# Substitutions in a minibinder against a response regulator receiver domain

The target was a response regulator receiver domain-containing protein from Pseudomonadota.

Target sequence: MARRVLLIEDEPNIIEAISFILSRDGWTVHTHSDGATALDRVRAHPPDLVILDAMLPGLSGFDILGELRADAGLGDLPVMMLTARGQDRDRALAMRLGATHFMTKPFSNAEILDRVRALARA

Starting binder sequence: SEALRRFIQAALDFVRVFPVDDEDGFRDLEEFARYMGRKLGVEAFENISREEAEELLAYLRYLLRQQ

In silico complex, binder last:
């Protein structure tokens, strides 16, 4: 069963929290914090799912999404965008840029687990 | 102490992402607290009791209201 997730997030405590919940469900969670090198990281070891925070220093999560979708080999990779609460325009932008799904922080453990399970099968 | 401060911040960020709305959420916080207590060397939380986890949650909720 494919169970690799790449979490692209720069806040260490948020990384710890999400990695903890996913790892207990049996996911292998790799992390990357530098937006400028995120595409190279995905190319080197493609995951089954990317969880991508919209708010990163440097190259934004939206820019990274656009690069992933434009890539000849990675264009169909499942990408779930995470954003802060109250960012409805960010949902519209994420979906227009081709995000597979979009979630607003905060969320329950059940919500993220259900979504990750569904997305990584695709 | 510095380790305790880091622990509290990590737990606070955990409940910001995963609010404790039910028993399953509470168990997640309990287990996360043990994990982070071990990782950061805060022995008081490595084997946190149910009652101590309830006190932690109450304190974290207080902190969230101050922000």
């Amino acid at each position: 069963m494919a169970r690799r997730v790449l979490l692209i997030e720069d806040e260490p405590n948020i990384i710890e929290a999400i990695s903890f919940i996913l790892s207990r469900d049996g996911w292998t969670v790799h992390t990357h914090s530098d937006g400028a090198t995120a595409l190279d990281r995905v190319r080197a070891h493609p995951p089954d799912l990317v969880i991508l925070d919209a708010m990163l220093p440097g190259l934004s999560g939206f820019d990274i999404l656009g690069e992933l979708r434009a890539d000849a080999g990675l264009g169909d990779l499942p990408v779930m965008m995470l954003t802060a609460r109250g960012q409805d325009r960010d949902r519209a932008l994420a979906m227009r840029l081709g995000a597979t799904h979009f979630m607003t922080k905060p969320f329950s453990n059940a919500e993220i687990l259900d979504r990750v399970r569904a997305l990584a099968r695709a | 102490s510095e380790a305790l401060r880091r622990f509290i911040q990590a737990a606070l960020d955990f409940v910001r992402v995963f609010p404790v709305d039910d028993e399953d959420g509470f168990r997640d916080l309990e287990e996360f607290a043990r994990y982070m207590g071990r990782k950061l060397g805060v022995e008081a939380f490595e084997n946190i009791s149910r009652e101590e986890a309830e006190e932690l949650l109450a304190y974290l909720r207080y902190l969230l209201r101050q922000q």

All structures and binding effects described here were predicted by computation rather than measured.

1. With F18H and D28Y, the binder was predicted to hold the target far less firmly. Its loop residue F18 had nestled among target A17, I18, I21, F107 and I112, while D28 in helix 2 had formed a salt bridge with target R24 and a hydrogen bond with target N109. The mutant could not be placed reliably, and either substitution may have been responsible. The starting design remained the current lead.

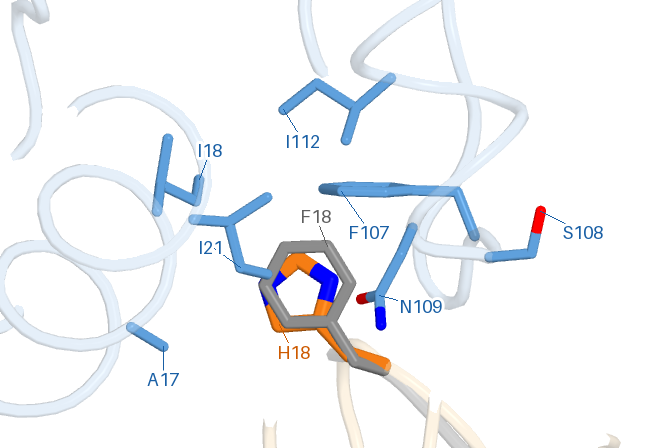
F18H beside target A17, I18, I21, F107 and I112, with the old side chain gray, the new one orange and target residues blue. Throughout, dashed lines are the polar contacts of just the one model drawn; some don't hold up in repeat predictions, and the text doesn't count them.

2. With Y35I introduced, the predicted affinity fell sharply. The helix 2 tyrosine had rested against target E16 and F20 and hydrogen-bonded to the glutamate. Isoleucine, shorter and without a hydroxyl, kept only the contact with target F20, suggesting that hydrophobic contact alone was insufficient here.

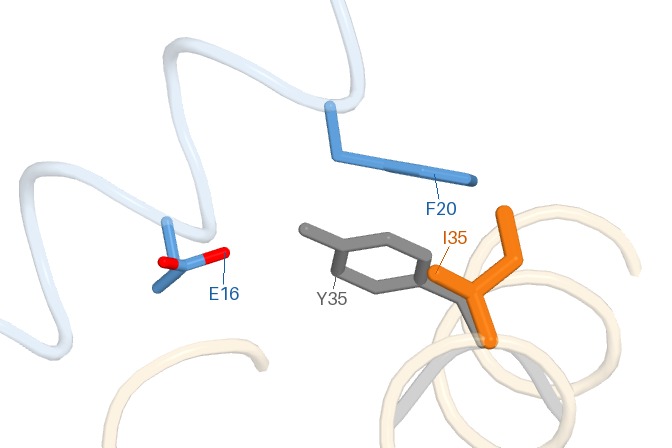
Y35I with target E16 and F20.

3. D24S and E31N together appeared beneficial to predicted binding. In helix 2, binder D24 had lacked a steady partner, whereas serine hydrogen-bonded to target N109. Binder N31 lay against target F20 and R24, although positions 28 and 31 both lost their salt bridges to that arginine. The new hydrogen bond may have outweighed those losses, and this mutant became the current lead.

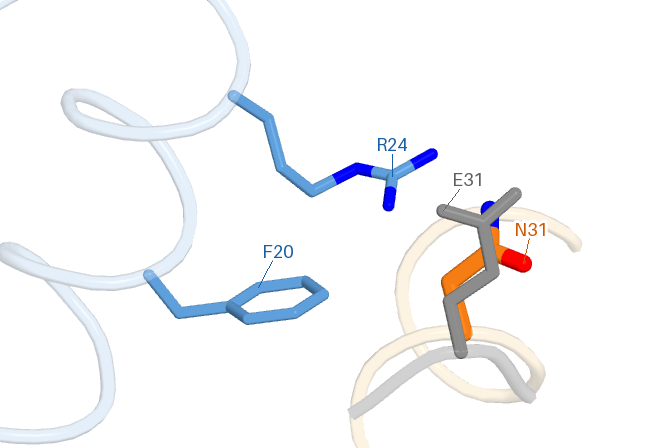
E31N with target F20 and R24.

4. Introduced into the current lead, S24D gave a lower predicted affinity. The restored aspartate only grazed target N109, and the return of the salt bridge between binder D28 and target R24 did not compensate for the missing hydrogen bond. This reversal isolated a benefit from the serine, which was kept.

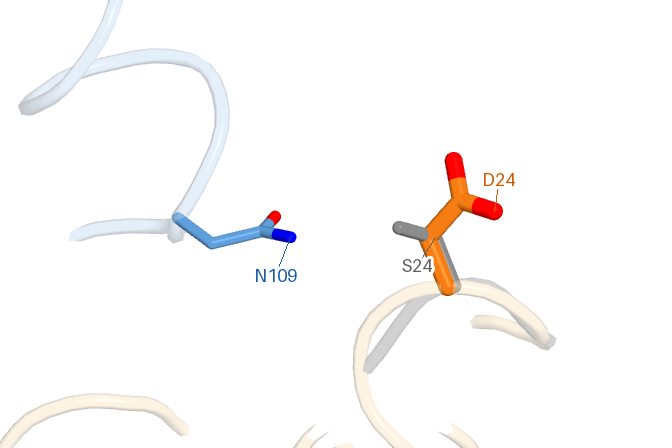
S24D with target N109.

5. F14P was predicted to strongly disfavor complex formation. The phenylalanine in helix 1 had covered target A17 and I21, and no dependable binding arrangement emerged for the mutant. Proline probably removed that hydrophobic cover and may also have distorted the helix.

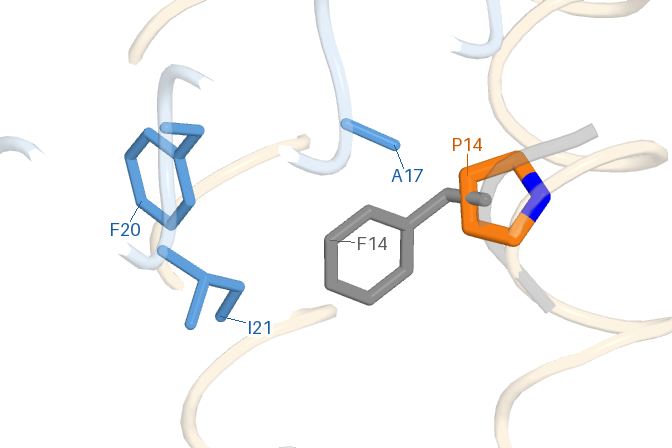
F14P laid onto the current lead's pose, with target A17, F20 and I21.

6. The binder carrying M36F roughly matched the current lead in modelled binding. Both side chains leaned on target E16 from helix 2, so the ring apparently added little. Binder K39 lost its close packing against that glutamate but retained the salt bridge. The lead kept methionine.

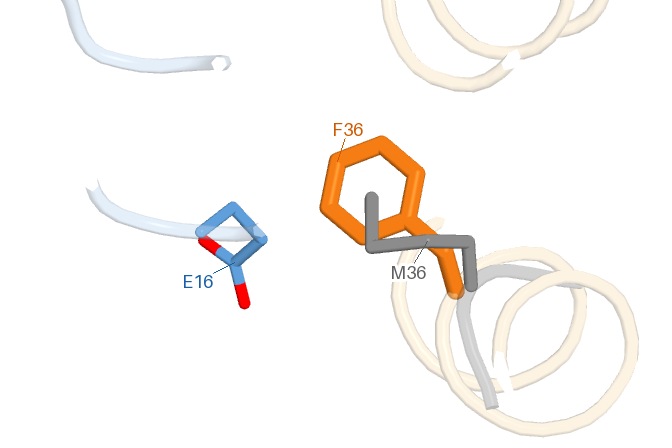
M36F with target E16.

7. With K39H, the binder was expected to grip the target much less firmly. The helix 2 lysine had lain along target E16 and paired with its charge, while histidine made no lasting contact. Binder Y35 and M36 also stopped packing against the glutamate. Histidine was probably too short and too weakly charged to replace lysine.

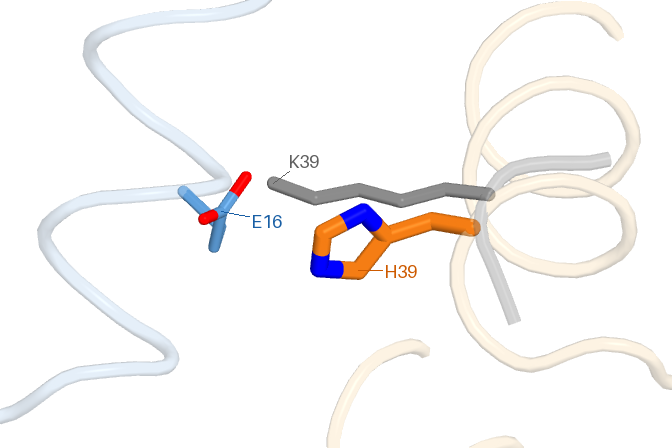
K39H with target E16.

8. With S24K introduced, the computed affinity dropped steeply. Lysine gave up the hydrogen bond to target N109, merely brushing that residue and target L113. Since both a negative and a positive side chain had now fared worse, this site seemed to suit a small, neutral hydrogen-bonding group.

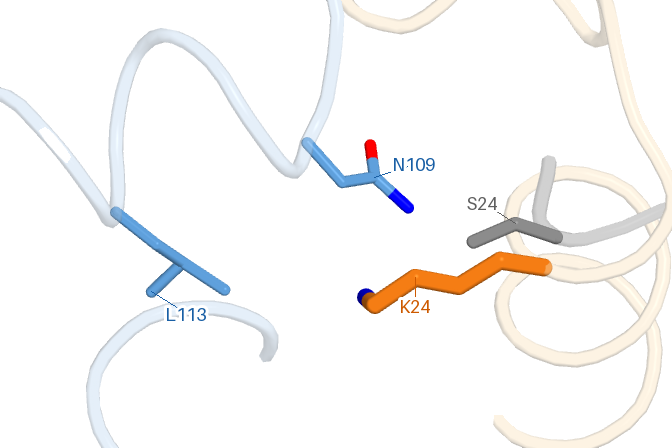
S24K with target N109 and L113.

9. F14Q and F32D appeared highly detrimental to modelled binding. Binder F14 had contacted target A17 and I21, and F32 in helix 2 had contacted target E16, A17 and F20. No trustworthy complex was obtained. Two polar replacements probably suited this largely hydrophobic surface poorly, and aspartate may have repelled target E16, but their effects could not be separated.

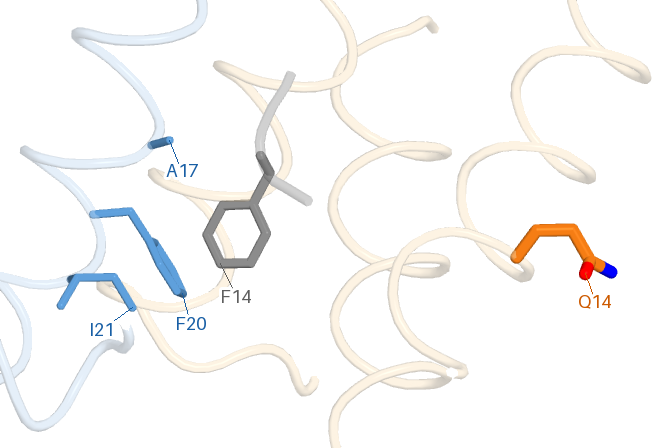
F14Q laid onto the current lead's pose, with target A17, F20 and I21.

10. Introduced together, N31E and E51D left the predicted affinity about the same. Binder E31 and D28 regained their salt bridges to target R24, while position 51 in helix 3 had no steady target contact either way. These charge pairs apparently offered little net gain, perhaps because water competes for charged groups. Neither substitution was retained.

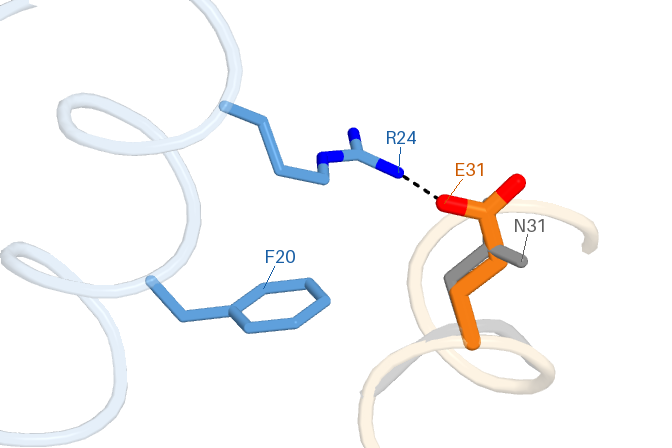
N31E with target F20 and R24.

11. Y35E was predicted to disfavor complex formation. Like isoleucine, glutamate still touched target F20 but lost both the packing and the hydrogen bond with target E16, again suggesting that tyrosine was useful for reaching both residues. The contacts did not explain why the penalty was milder than with isoleucine.

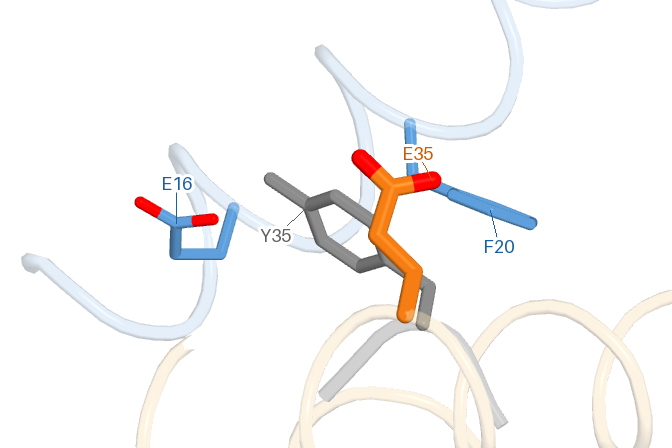
Y35E with target E16 and F20.

12. The binder carrying P19K outperformed the current lead in predicted binding. The loop proline had touched only target P106, whereas lysine also met target F107 and formed a backbone-to-backbone hydrogen bond with it. Proline lacks an amide hydrogen, so the gain may have come partly from freeing the backbone to donate one. Nearby, binder V17 gained contact with target I18, while binder F18 lost target S108 and I112. This mutant became the current lead.

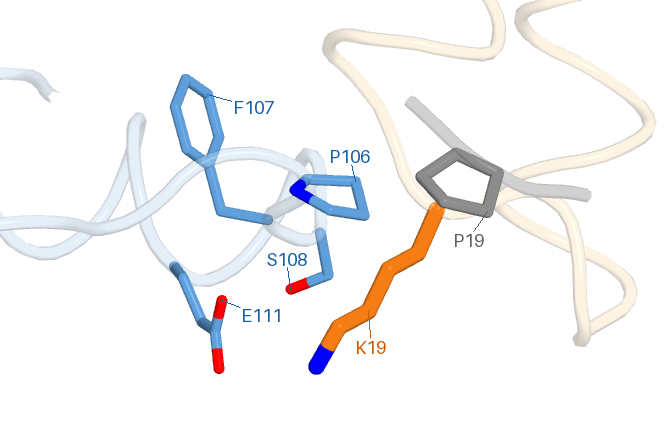
P19K with target P106, F107, S108 and E111.

13. With F32M, the binder was predicted to hold the target far more weakly. The ring had spanned target E16, A17 and F20, and without it the binder had no well-defined placement. Methionine is also hydrophobic, so the site probably depended on the broad, rigid shape of phenylalanine.

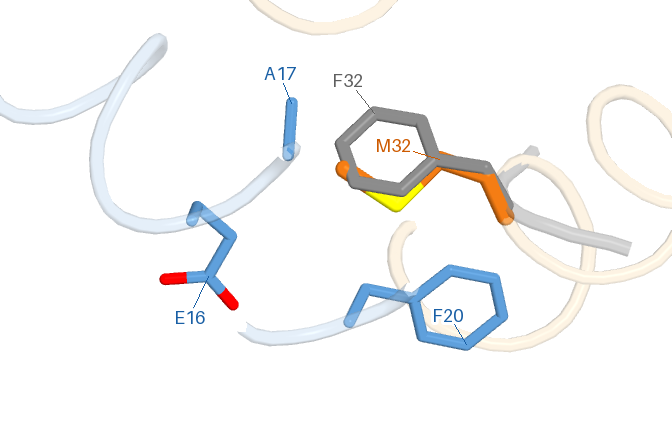
F32M with target E16, A17 and F20.

14. With L4E introduced, the computed affinity held roughly steady. Neither side chain at this helix 1 position made steady contact with the target, which probably explained why such a large chemical change was tolerated. The lead kept leucine.

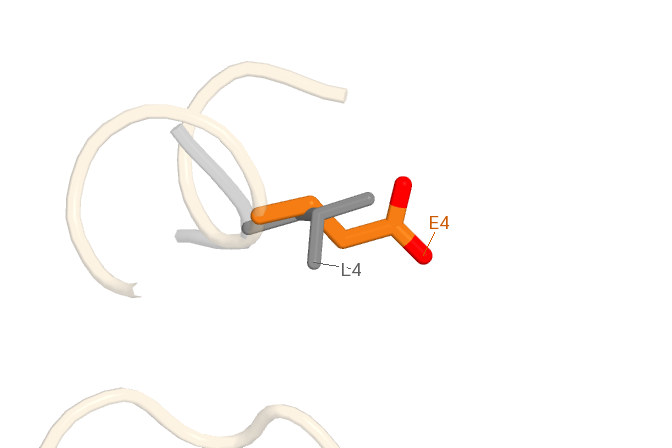
L4E, with no target residue near enough to be drawn.

15. Q9N and K19L appeared detrimental to predicted binding. Position 9 in helix 1 only skimmed target N13 before and after, and binder L19 preserved the contacts with target P106 and F107, including the backbone hydrogen bond. Binder D13, however, now sat near the like charge of target E11. That repulsion may have contributed, but the contacts at the substituted positions did not explain the loss.

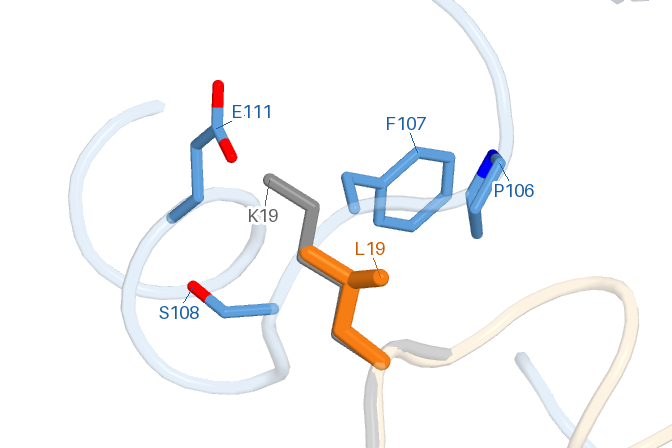
K19L with target P106, F107, S108 and E111.

16. Introduced into the current lead, S24T and F32L severely compromised the predicted affinity. Binder S24 had hydrogen-bonded to target N109, and F32 had covered target E16, A17 and F20. The mutant's own contacts could not be assigned with confidence. The result was consistent with a need for a ring at position 32, although threonine's extra methyl group could also have interfered.

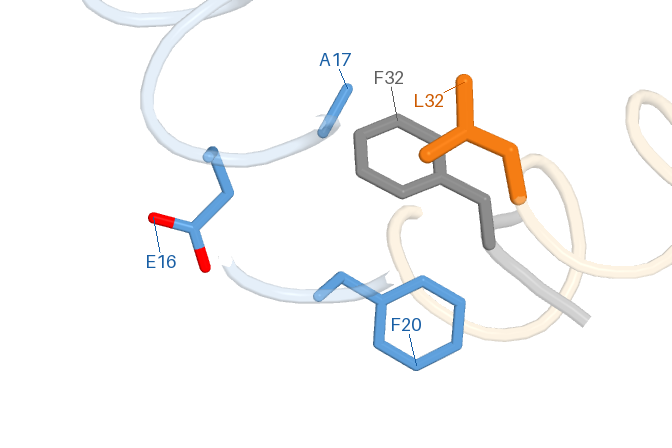
F32L with target E16, A17 and F20.

17. D13N and S24L were expected to heavily disfavor complex formation. Binder D13 in helix 1 had hydrogen-bonded to target N13, as S24 had to target N109, and the mutant yielded no reliable bound structure. Leucine's side chain cannot form such a bond, whereas asparagine's can, but neither substitution was tested alone.

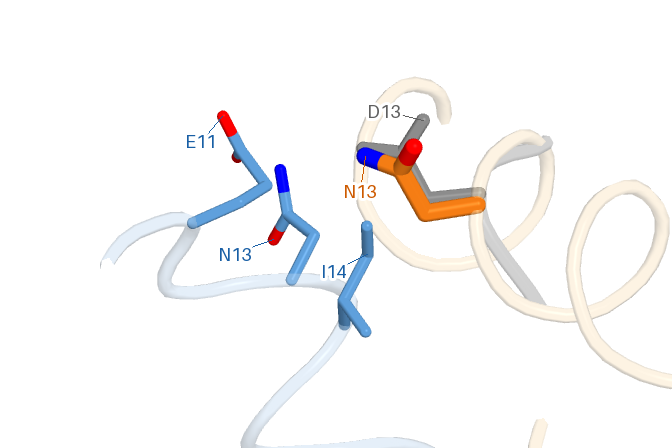
D13N with target E11, N13 and I14.

18. The binder carrying F18G and S24T fell far short of the current lead in modelled binding. Binder F18 had sat among target A17, I18, I21, F107 and N109, with binder S24 bonded to that same asparagine. The mutant's position on the target was uncertain. Glycine probably left the hydrophobic patch uncovered and loosened the loop, though threonine may have shared the blame.

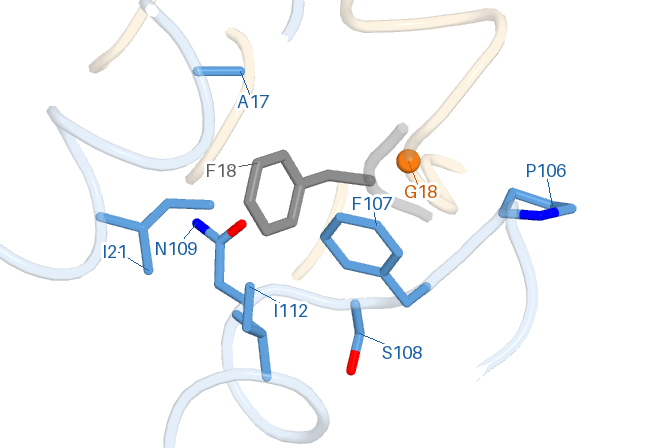
F18G with target A17, I21, F107, N109 and neighboring residues.

The best design overall was mutant 12, which carried P19K, D24S and E31N. It was predicted to bind far better than the starting design, and its interface was modelled with confidence.

Final binder sequence: SEALRRFIQAALDFVRVFKVDDESGFRDLENFARYMGRKLGVEAFENISREEAEELLAYLRYLLRQQ

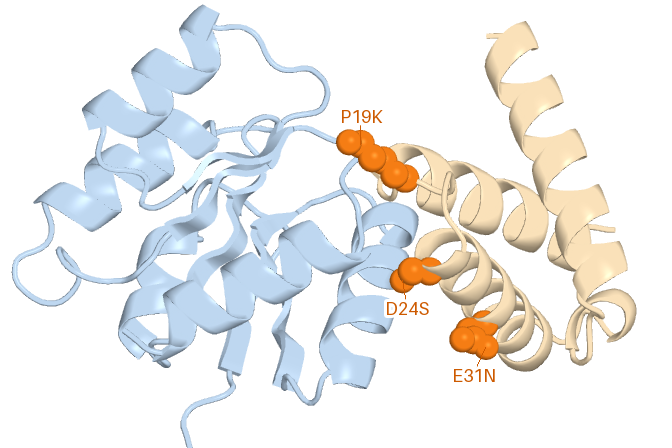
The final complex, with the target pale blue, the binder pale orange and the side chains that differ from the start as orange spheres.

Against this target, the predictions favored an aromatic core of phenylalanines at binder positions 14, 18 and 32, together covering target A17, I18, F20, I21 and F107. The evidence for a ring was clearest at position 32, where even methionine was costly. In and beside the binder's loop, V17 and K19 made backbone hydrogen bonds with target F107, and lysine was preferred to proline at position 19.

Around that core, the predictions favored binder S24 for hydrogen bonding to target N109, Y35 for spanning target E16 and F20, and a long, positive K39 for pairing with target E16. Binder D13 and D28 supplied further hydrogen bonds, although neither was changed in isolation. Binder positions 4, 31, 36 and 51 tolerated the substitutions tried, and salt bridges to target R24 brought no evident advantage. The predictions argued against smaller or polar replacements for the core rings, proline at position 14, a charge at position 24, and side chains at 35 or 39 that lose hold of target E16.